A lone aspartate sat on one helix of the target site, which otherwise mixed aliphatic side chains with arginines, glutamates and other polar residues. The target was a bacterial PIN domain-containing protein, and the binder was a 70-residue minibinder with three helices.

Target sequence: MKKYVVVDTNVLVSALITRNENASTVKILRYLSQNKIVPVYSSDIVKGYYEVLRREKFKLSEEIVSAVIHDIVTNGLEVTDIVEVKEEMPDPKDVVFYAVTLTTKDKGTFLVTGNGKHFPVKSFIVTPAELVDILEKNYGKKTT

Starting binder: MEKLYNFQERAAKKALEYIREKGMGFDELVEALKEKFKEEIDGADNKEGYDMHLIEGVYLGMLLFKMENQ

The two are predicted to dock like this:
């Protein structure tokens, strides 16, 4: 059973700029590229991906930025009727990630973020390492 | 003559070739590309740039293969 995951932008940044092929964020991007997880997004989330990944300081080529976002949009679940978030959150741009996650709660959606302090404490909000543990139990250690 | 500026593309093309011919997964691709380009990487002043572009090249190769088969 495929896992539905809302991916915090910084998880994508880490996966693309790291030199460590064993990093948890790299493993998550690998699961995405293999269609083993379903990315969940809204138009605002995708706009945020473009705005952040194109920042000069990350030195990412347009080719990789476009390819990653195209894969997410083409193979993911778009959410358009997004629930209201009642919890107070320190950063307004984090609200959309949490809201989209809540909107797809019936699918068992996880939110993966390295900045868990920015979100309410919930069992479905996980670090990259925690998500990798969940996925490895679900698929076992990969054989491909 | 700056080889780094096109390394991501060369890595992606080779990764795609390995997937087509041998069905390599991510970990196998990383190791195969490190071996294929070993002399270039070992001789480079900007090894960190090569490491980053190698991983990006693997992703590009995998995504290109996926697009071919959609």
């Amino acid at each position: 059973m495929k896992k539905y995951v809302v991916v915090d932008t910084n998880v994508l940044v880490s996966a693309l700029i790291t030199r460590n092929e064993n990093a948890s964020t790299v493993k998550i991007l690998r699961y995405l590229s293999q269609n083993k997880i379903v990315p969940v997004y809204s138009s605002d989330i995708v706009k945020g991906y473009y705005e952040v990944l194109r920042r000069e300081k990350f030195k990412l080529s347009e080719e990789i930025v476009s390819a990653v976002i195209h894969d997410i949009v083409t193979n993911g679940l778009e959410v358009t009727d997004i629930v209201e978030v009642k919890e107070e959150m320190p950063d307004p741009k984090d609200v959309v990630f949490y809201a989209v996650t809540l909107t797809t709660k019936d699918k068992g959606t996880f939110l993966v973020t390295g900045n868990g302090k920015h979100f309410p404490v919930k069992s479905f909000i996980v670090t990259p390492a925690e998500l990798v543990d969940i996925l490895e139990k679900n698929y076992g250690k990969k054989t491909t | 003559m700056e080889k780094l500026y096109n390394f991501q593309e060369r890595a992606a093309k080779k990764a795609l070739e390995y997937i087509r011919e041998k069905g390599m997964g991510f970990d196998e691709l990383v190791e195969a590309l490190k071996e294929k380009f070993k002399e270039e990487i070992d001789g480079a002043d900007n090894k960190e740039g090569y490491d980053m572009h190698l991983i990006e090249g693997v992703y590009l190769g995998m995504l290109l293969f996926k697009m071919e088969n959609q």

All structures were predicted, and every binding outcome was computed from them rather than measured. Each trial made one or more swaps in the parent sequence, meaning the best design up to that point. The starting binder could not be placed reliably on the target.

## Trial 1

Per the model, Q8E with E56Y probably impaired recognition of the target. The swaps lay in binder helices 1 and 3, respectively. Neither design had a dependable pose, so contacts could not explain the loss, and both swaps were dropped.

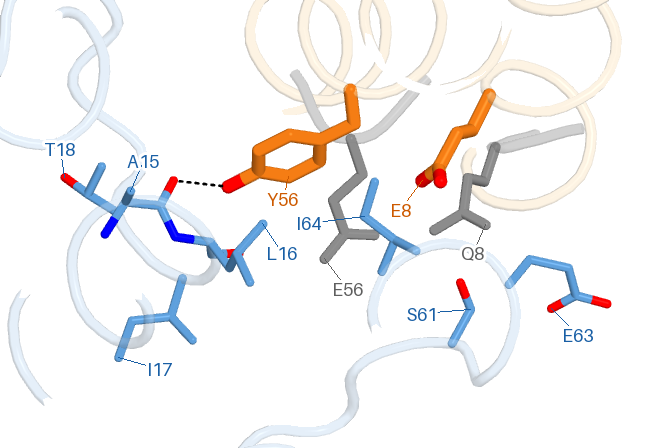
E56Y and Q8E near target Leu16, Ser61 and Ile64, with old side chains gray, new ones orange and target residues blue. Only one of the repeated predictions is pictured each time, with dashes for its possible hydrogen bonds; the discussion ignores those that don't recur across predictions.

## Trial 2

The binder was changed by G25H, in a loop, and I55N, in helix 3. What followed was weaker predicted binding. Placement remained uncertain, leaving the cause unknown, and the parent sequence stood.

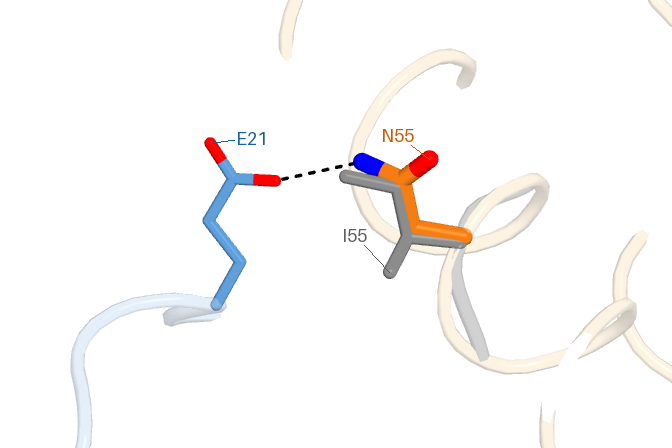
I55N beside target Glu21, with the old binder laid onto the new pose.

## Trial 3

E56H made predicted binding far stronger. The binder now had a defined pose, with His56 on helix 3 hydrogen-bonding to the backbone of target Leu16 and resting against Leu16 and Ile64. A ring able to donate a hydrogen bond plausibly suited this greasy spot better than a carboxylate, which is costly to bury. The swap was carried forward.

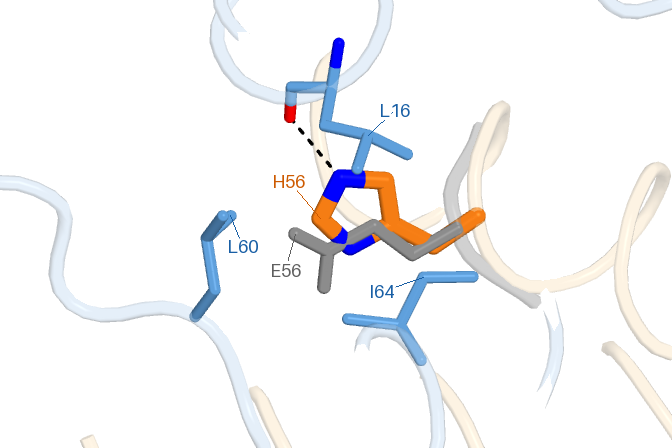
E56H among target Leu16, Leu60 and Ile64.

## Trial 4

Benchmarked against the parent sequence, the Y5N, Q8Y and K34R variant ranked far lower for predicted binding. On binder helix 1, Tyr5 had hydrogen-bonded to the backbone of target Lys59 and touched Ser61, which also bonded to binder Gln8. On helix 2, Lys34 had formed a salt bridge with target Glu21. The variant lacked a reliable pose and was discarded, with no single swap clearly responsible.

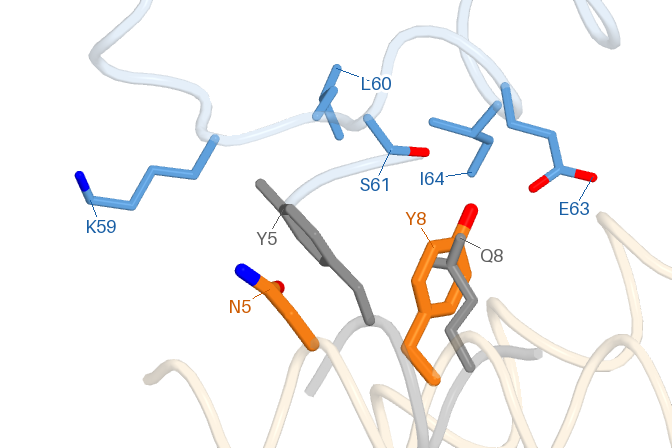
Q8Y and Y5N near target Lys59, Ser61 and Glu63.

## Trial 5

Per the model, D27N, M52H and K66S together probably impaired recognition severely. Binder Asp27 had paired with target Arg30, and Met52 had leaned on target Ile17. Lys66, late in binder helix 3, had made a salt bridge to target Asp71 and hydrogen bonds to Asn35 and the backbone of Leu32 and Ser33. Losing either charge or the hydrophobic contact could have cost the binder its defined pose. None of the swaps was kept.

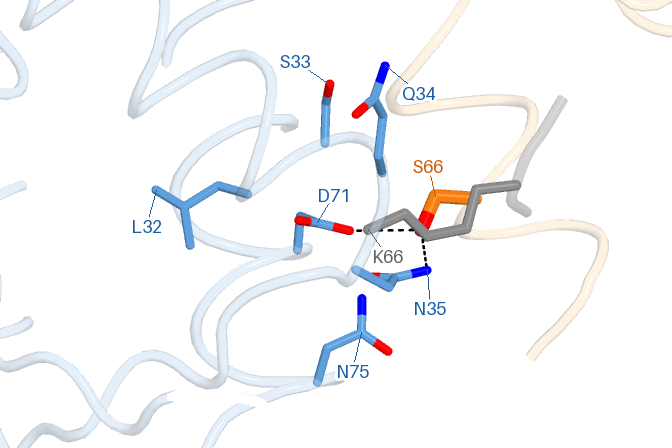
K66S facing target Leu32, Ser33, Asn35 and Asp71.

## Trial 6

The binder was changed by K66L alone. What followed was a large predicted impairment, with no trustworthy pose. Leucine offered hydrocarbon for packing but no ammonium group for target Asp71, Asn35 or the nearby backbone, suggesting that the lysine's charged tip mattered. Lys66 stayed.

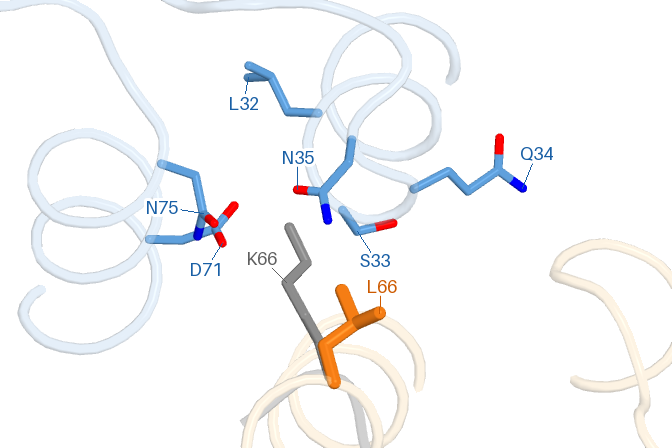
K66L near target Ser33, Asn35 and Asp71, with the variant laid onto the earlier design's pose.

## Trial 7

E28V, I55N and L60W made modelled binding far weaker. Binder Glu28 had lacked a steady partner, whereas Ile55 had lain against target Arg19 and Glu21, and Leu60 against target Glu63 and Ile64. Polarity at 55 or bulk at 60 might have disturbed helix 3 packing, but the pose was too uncertain to tell. The parent sequence was retained.

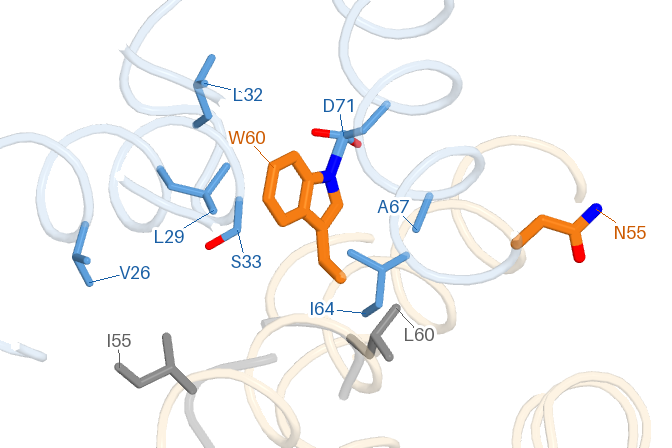
L60W and I55N with target Val26, Leu29, Ile64 and Ala67.

## Trial 8

Against the parent sequence, the H56F and K66R variant ranked far lower for predicted binding. It had no dependable pose and was dropped. Phenylalanine could not repeat the histidine's hydrogen bond to target Leu16, and arginine, though still positive, might have fitted the space beside target Asp71 poorly. The two effects could not be separated.

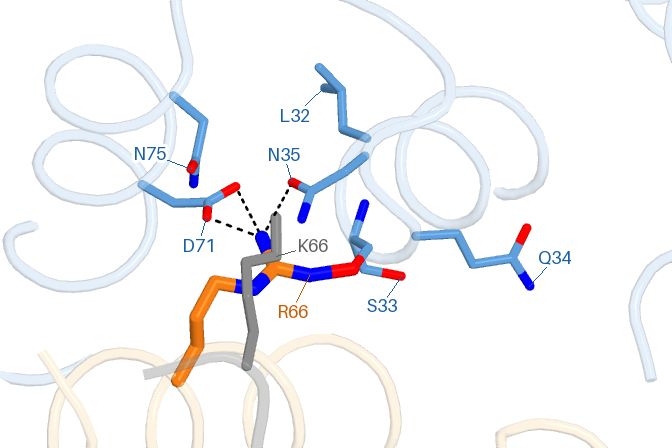
K66R beside target Ser33, Asn35, Asp71 and Asn75.

## Trial 9

Per the model, L60I probably left recognition of the target intact. Both isomers nestled against target Glu63 and Ile64, so the position apparently tolerated a shift in branching. The parent sequence kept Leu60.

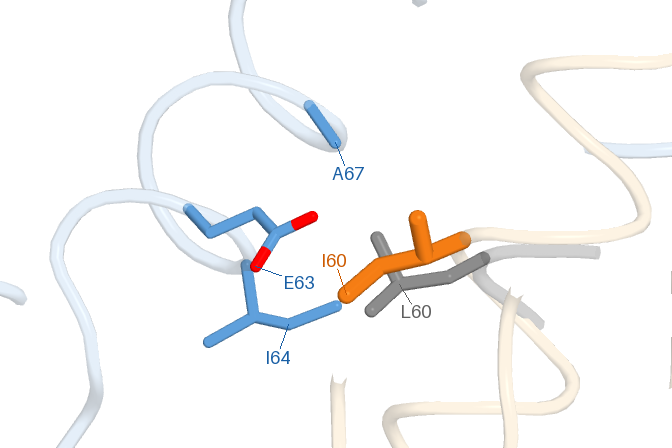
L60I against target Glu63, Ile64 and Ala67.

## Trial 10

The binder was changed by F26W and L63V, and a large predicted enhancement followed. On helix 2, Phe26 had touched target Glu21, Val26 and Arg30, while Trp26 kept only Arg30. On helix 3, Leu63 had touched target Ser33, Ala67 and Asp71, while Val63 kept only Asp71. Binder Asp51 and Ile55 also lost contact with target Arg19.

Binder Tyr59, however, newly packed against target Ala67 and Asp71 and hydrogen-bonded to the aspartate. The smaller valine may have made room for it, though neither swap was tested alone. Both entered the parent sequence.

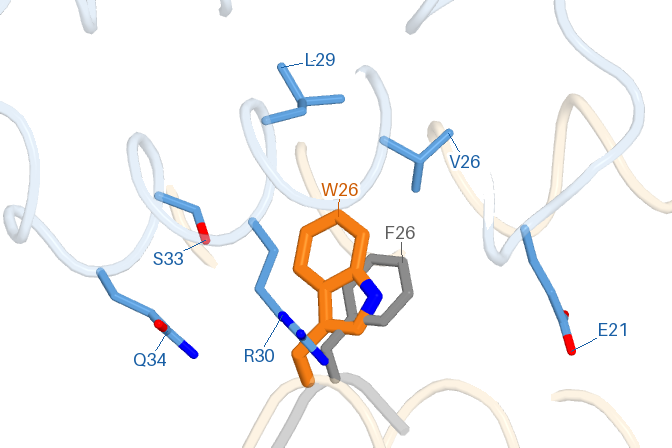
F26W near target Val26, Leu29, Arg30 and Ser33.

## Trial 11

E48S made predicted binding essentially no different. Binder Glu48, on helix 3, had formed a salt bridge with Arg19 in a target loop. Serine stayed in contact and supplied a hydrogen bond instead, which perhaps compensated. The swap was not adopted.

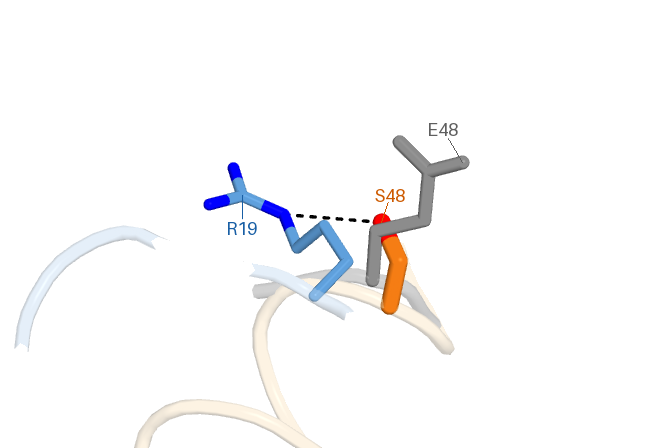
E48S beside target Arg19.

## Trial 12

Benchmarked against the parent sequence, the G61A variant ranked about equally for predicted binding. Neither residue at this helix 3 position touched the target consistently, so the added methyl presumably had little to contribute. Gly61 remained.

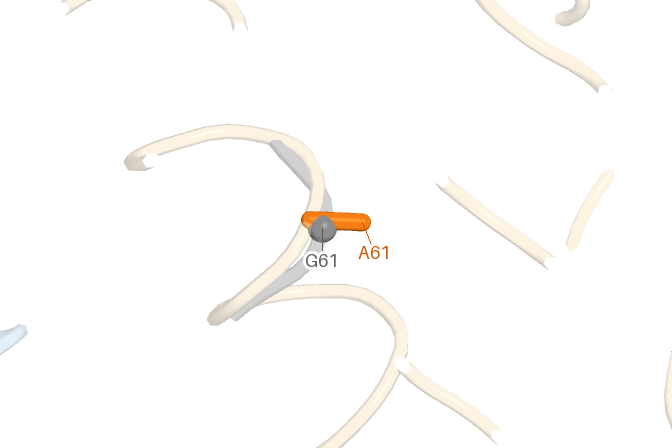
G61A, with no target residue close enough to be drawn.

## Trial 13

Per the model, I55Y with K66T probably impaired recognition greatly. Binder Tyr55 kept the packing against target Glu21 and added a hydrogen bond, and binder Glu31 no longer sat near that like charge. Thr66, however, only grazed target Ser33, Asn35 and Asn75, without the lysine's salt bridge or hydrogen bonds. Given K66L, this loss seemed the likelier cause. Both swaps were rejected.

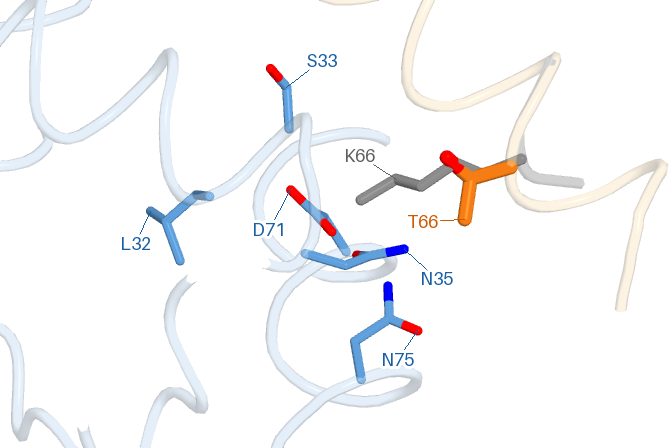
K66T near target Ser33, Asn35, Asp71 and Asn75.

## Trial 14

The binder was changed by Y59R. What followed was a steep fall in predicted binding, and the pose became unreliable. Binder Tyr59 had lain among target Leu29, Ser33, Ala67 and Val68 while hydrogen-bonding to Asp71. Although arginine can pair with aspartate, a flexible, charged side chain probably suited this largely nonpolar patch poorly. Tyr59 was retained.

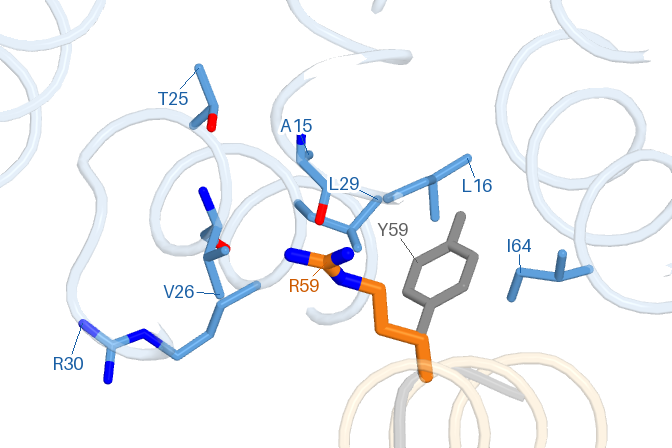
Y59R near target Leu16, Val26, Leu29 and Ile64, with the variant laid onto the earlier design's pose.

## Trial 15

G49D, D51I and L60I, all in helix 3, made predicted binding stronger. Neither Gly49 nor Asp51 had held a steady target contact. Now Asp49 formed a salt bridge with target Arg19, Ile51 brushed target Glu21, and Ile60 reached target Glu63 as well as Ile64.

Elsewhere, binder Trp26 gained target Leu29, binder Tyr59 gained target Ile64, and binder Glu31 was no longer close to target Glu21. The new salt bridge was a plausible contributor, since L60I alone had been neutral in an earlier parent sequence, but its effect was not isolated. All three swaps were carried forward.

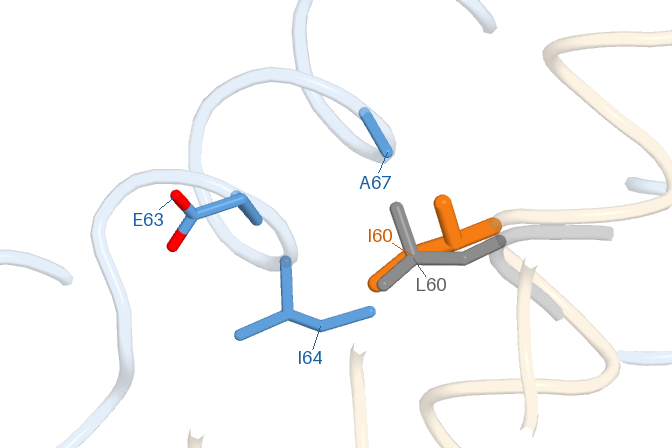
L60I alongside target Glu63, Ile64 and Ala67.

## Trial 16

Compared with the parent sequence, the Y5N, N6D and H56Y variant ranked about level for predicted binding. Binder Asn5 lost the tyrosine's bond to the backbone of target Lys59 and only skimmed Ser61, while position 6 had no steady contact either way. Tyr56 preserved the histidine's interactions and added packing and a backbone hydrogen bond at target Ala15.

Binder Met52 shifted from target Ile17 to Thr18, Ile51 settled against target Glu21, Trp26 lost target Leu29, and Glu9 approached the like charge of target Glu63. Gains and losses may have cancelled, and the swaps were not kept.

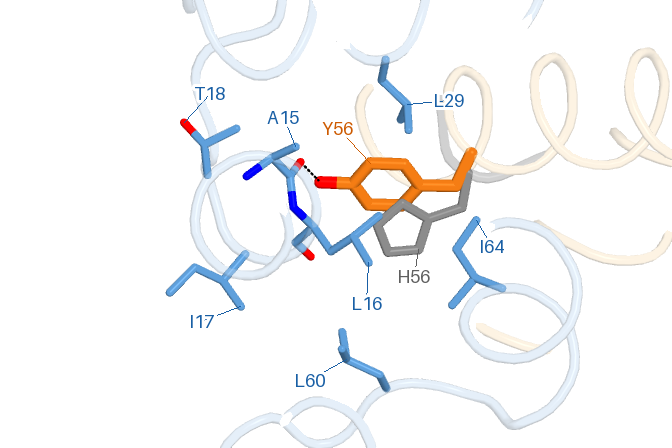
H56Y among target Ala15, Leu16, Ile17 and Ile64.

## The resulting design

The best design overall came from trial 15. It carried F26W, G49D, D51I, E56H, L60I and L63V, had a confidently modelled interface, and ranked far above the start for predicted binding.

Final binder: MEKLYNFQERAAKKALEYIREKGMGWDELVEALKEKFKEEIDGADNKEDYIMHLIHGVYIGMVLFKMENQ

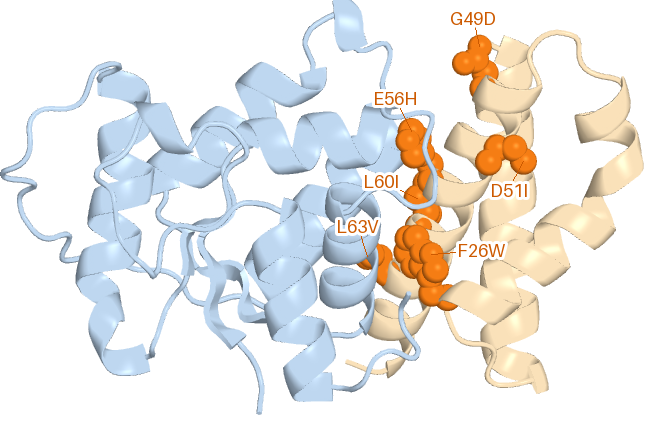
The whole final complex, with the target pale blue, the binder pale orange and side chains that differ from the start as orange spheres.

The predictions favored an interface carried mainly by binder helix 3. Single swaps gave the clearest support to lysine at 66, reaching target Asp71 and Asn35, tyrosine at 59, covering the nonpolar patch beside Asp71, and histidine at 56, bonding to the backbone of target Leu16. Tyrosine could make that bond too, but appeared only in combinations, one neutral and one unfavorable.

Grouped swaps favored tryptophan at 26 with the small valine at 63, and aspartate at 49, facing target Arg19, with isoleucines at 51 and 60. Binder Asp27 and Lys34 supplied complementary charges to target Arg30 and Glu21, while serine at 48 and alanine at 61 were tolerated. The predictions argued against glutamate at 56, arginine at 59 and replacing Lys66, since every variant without that lysine ranked far lower.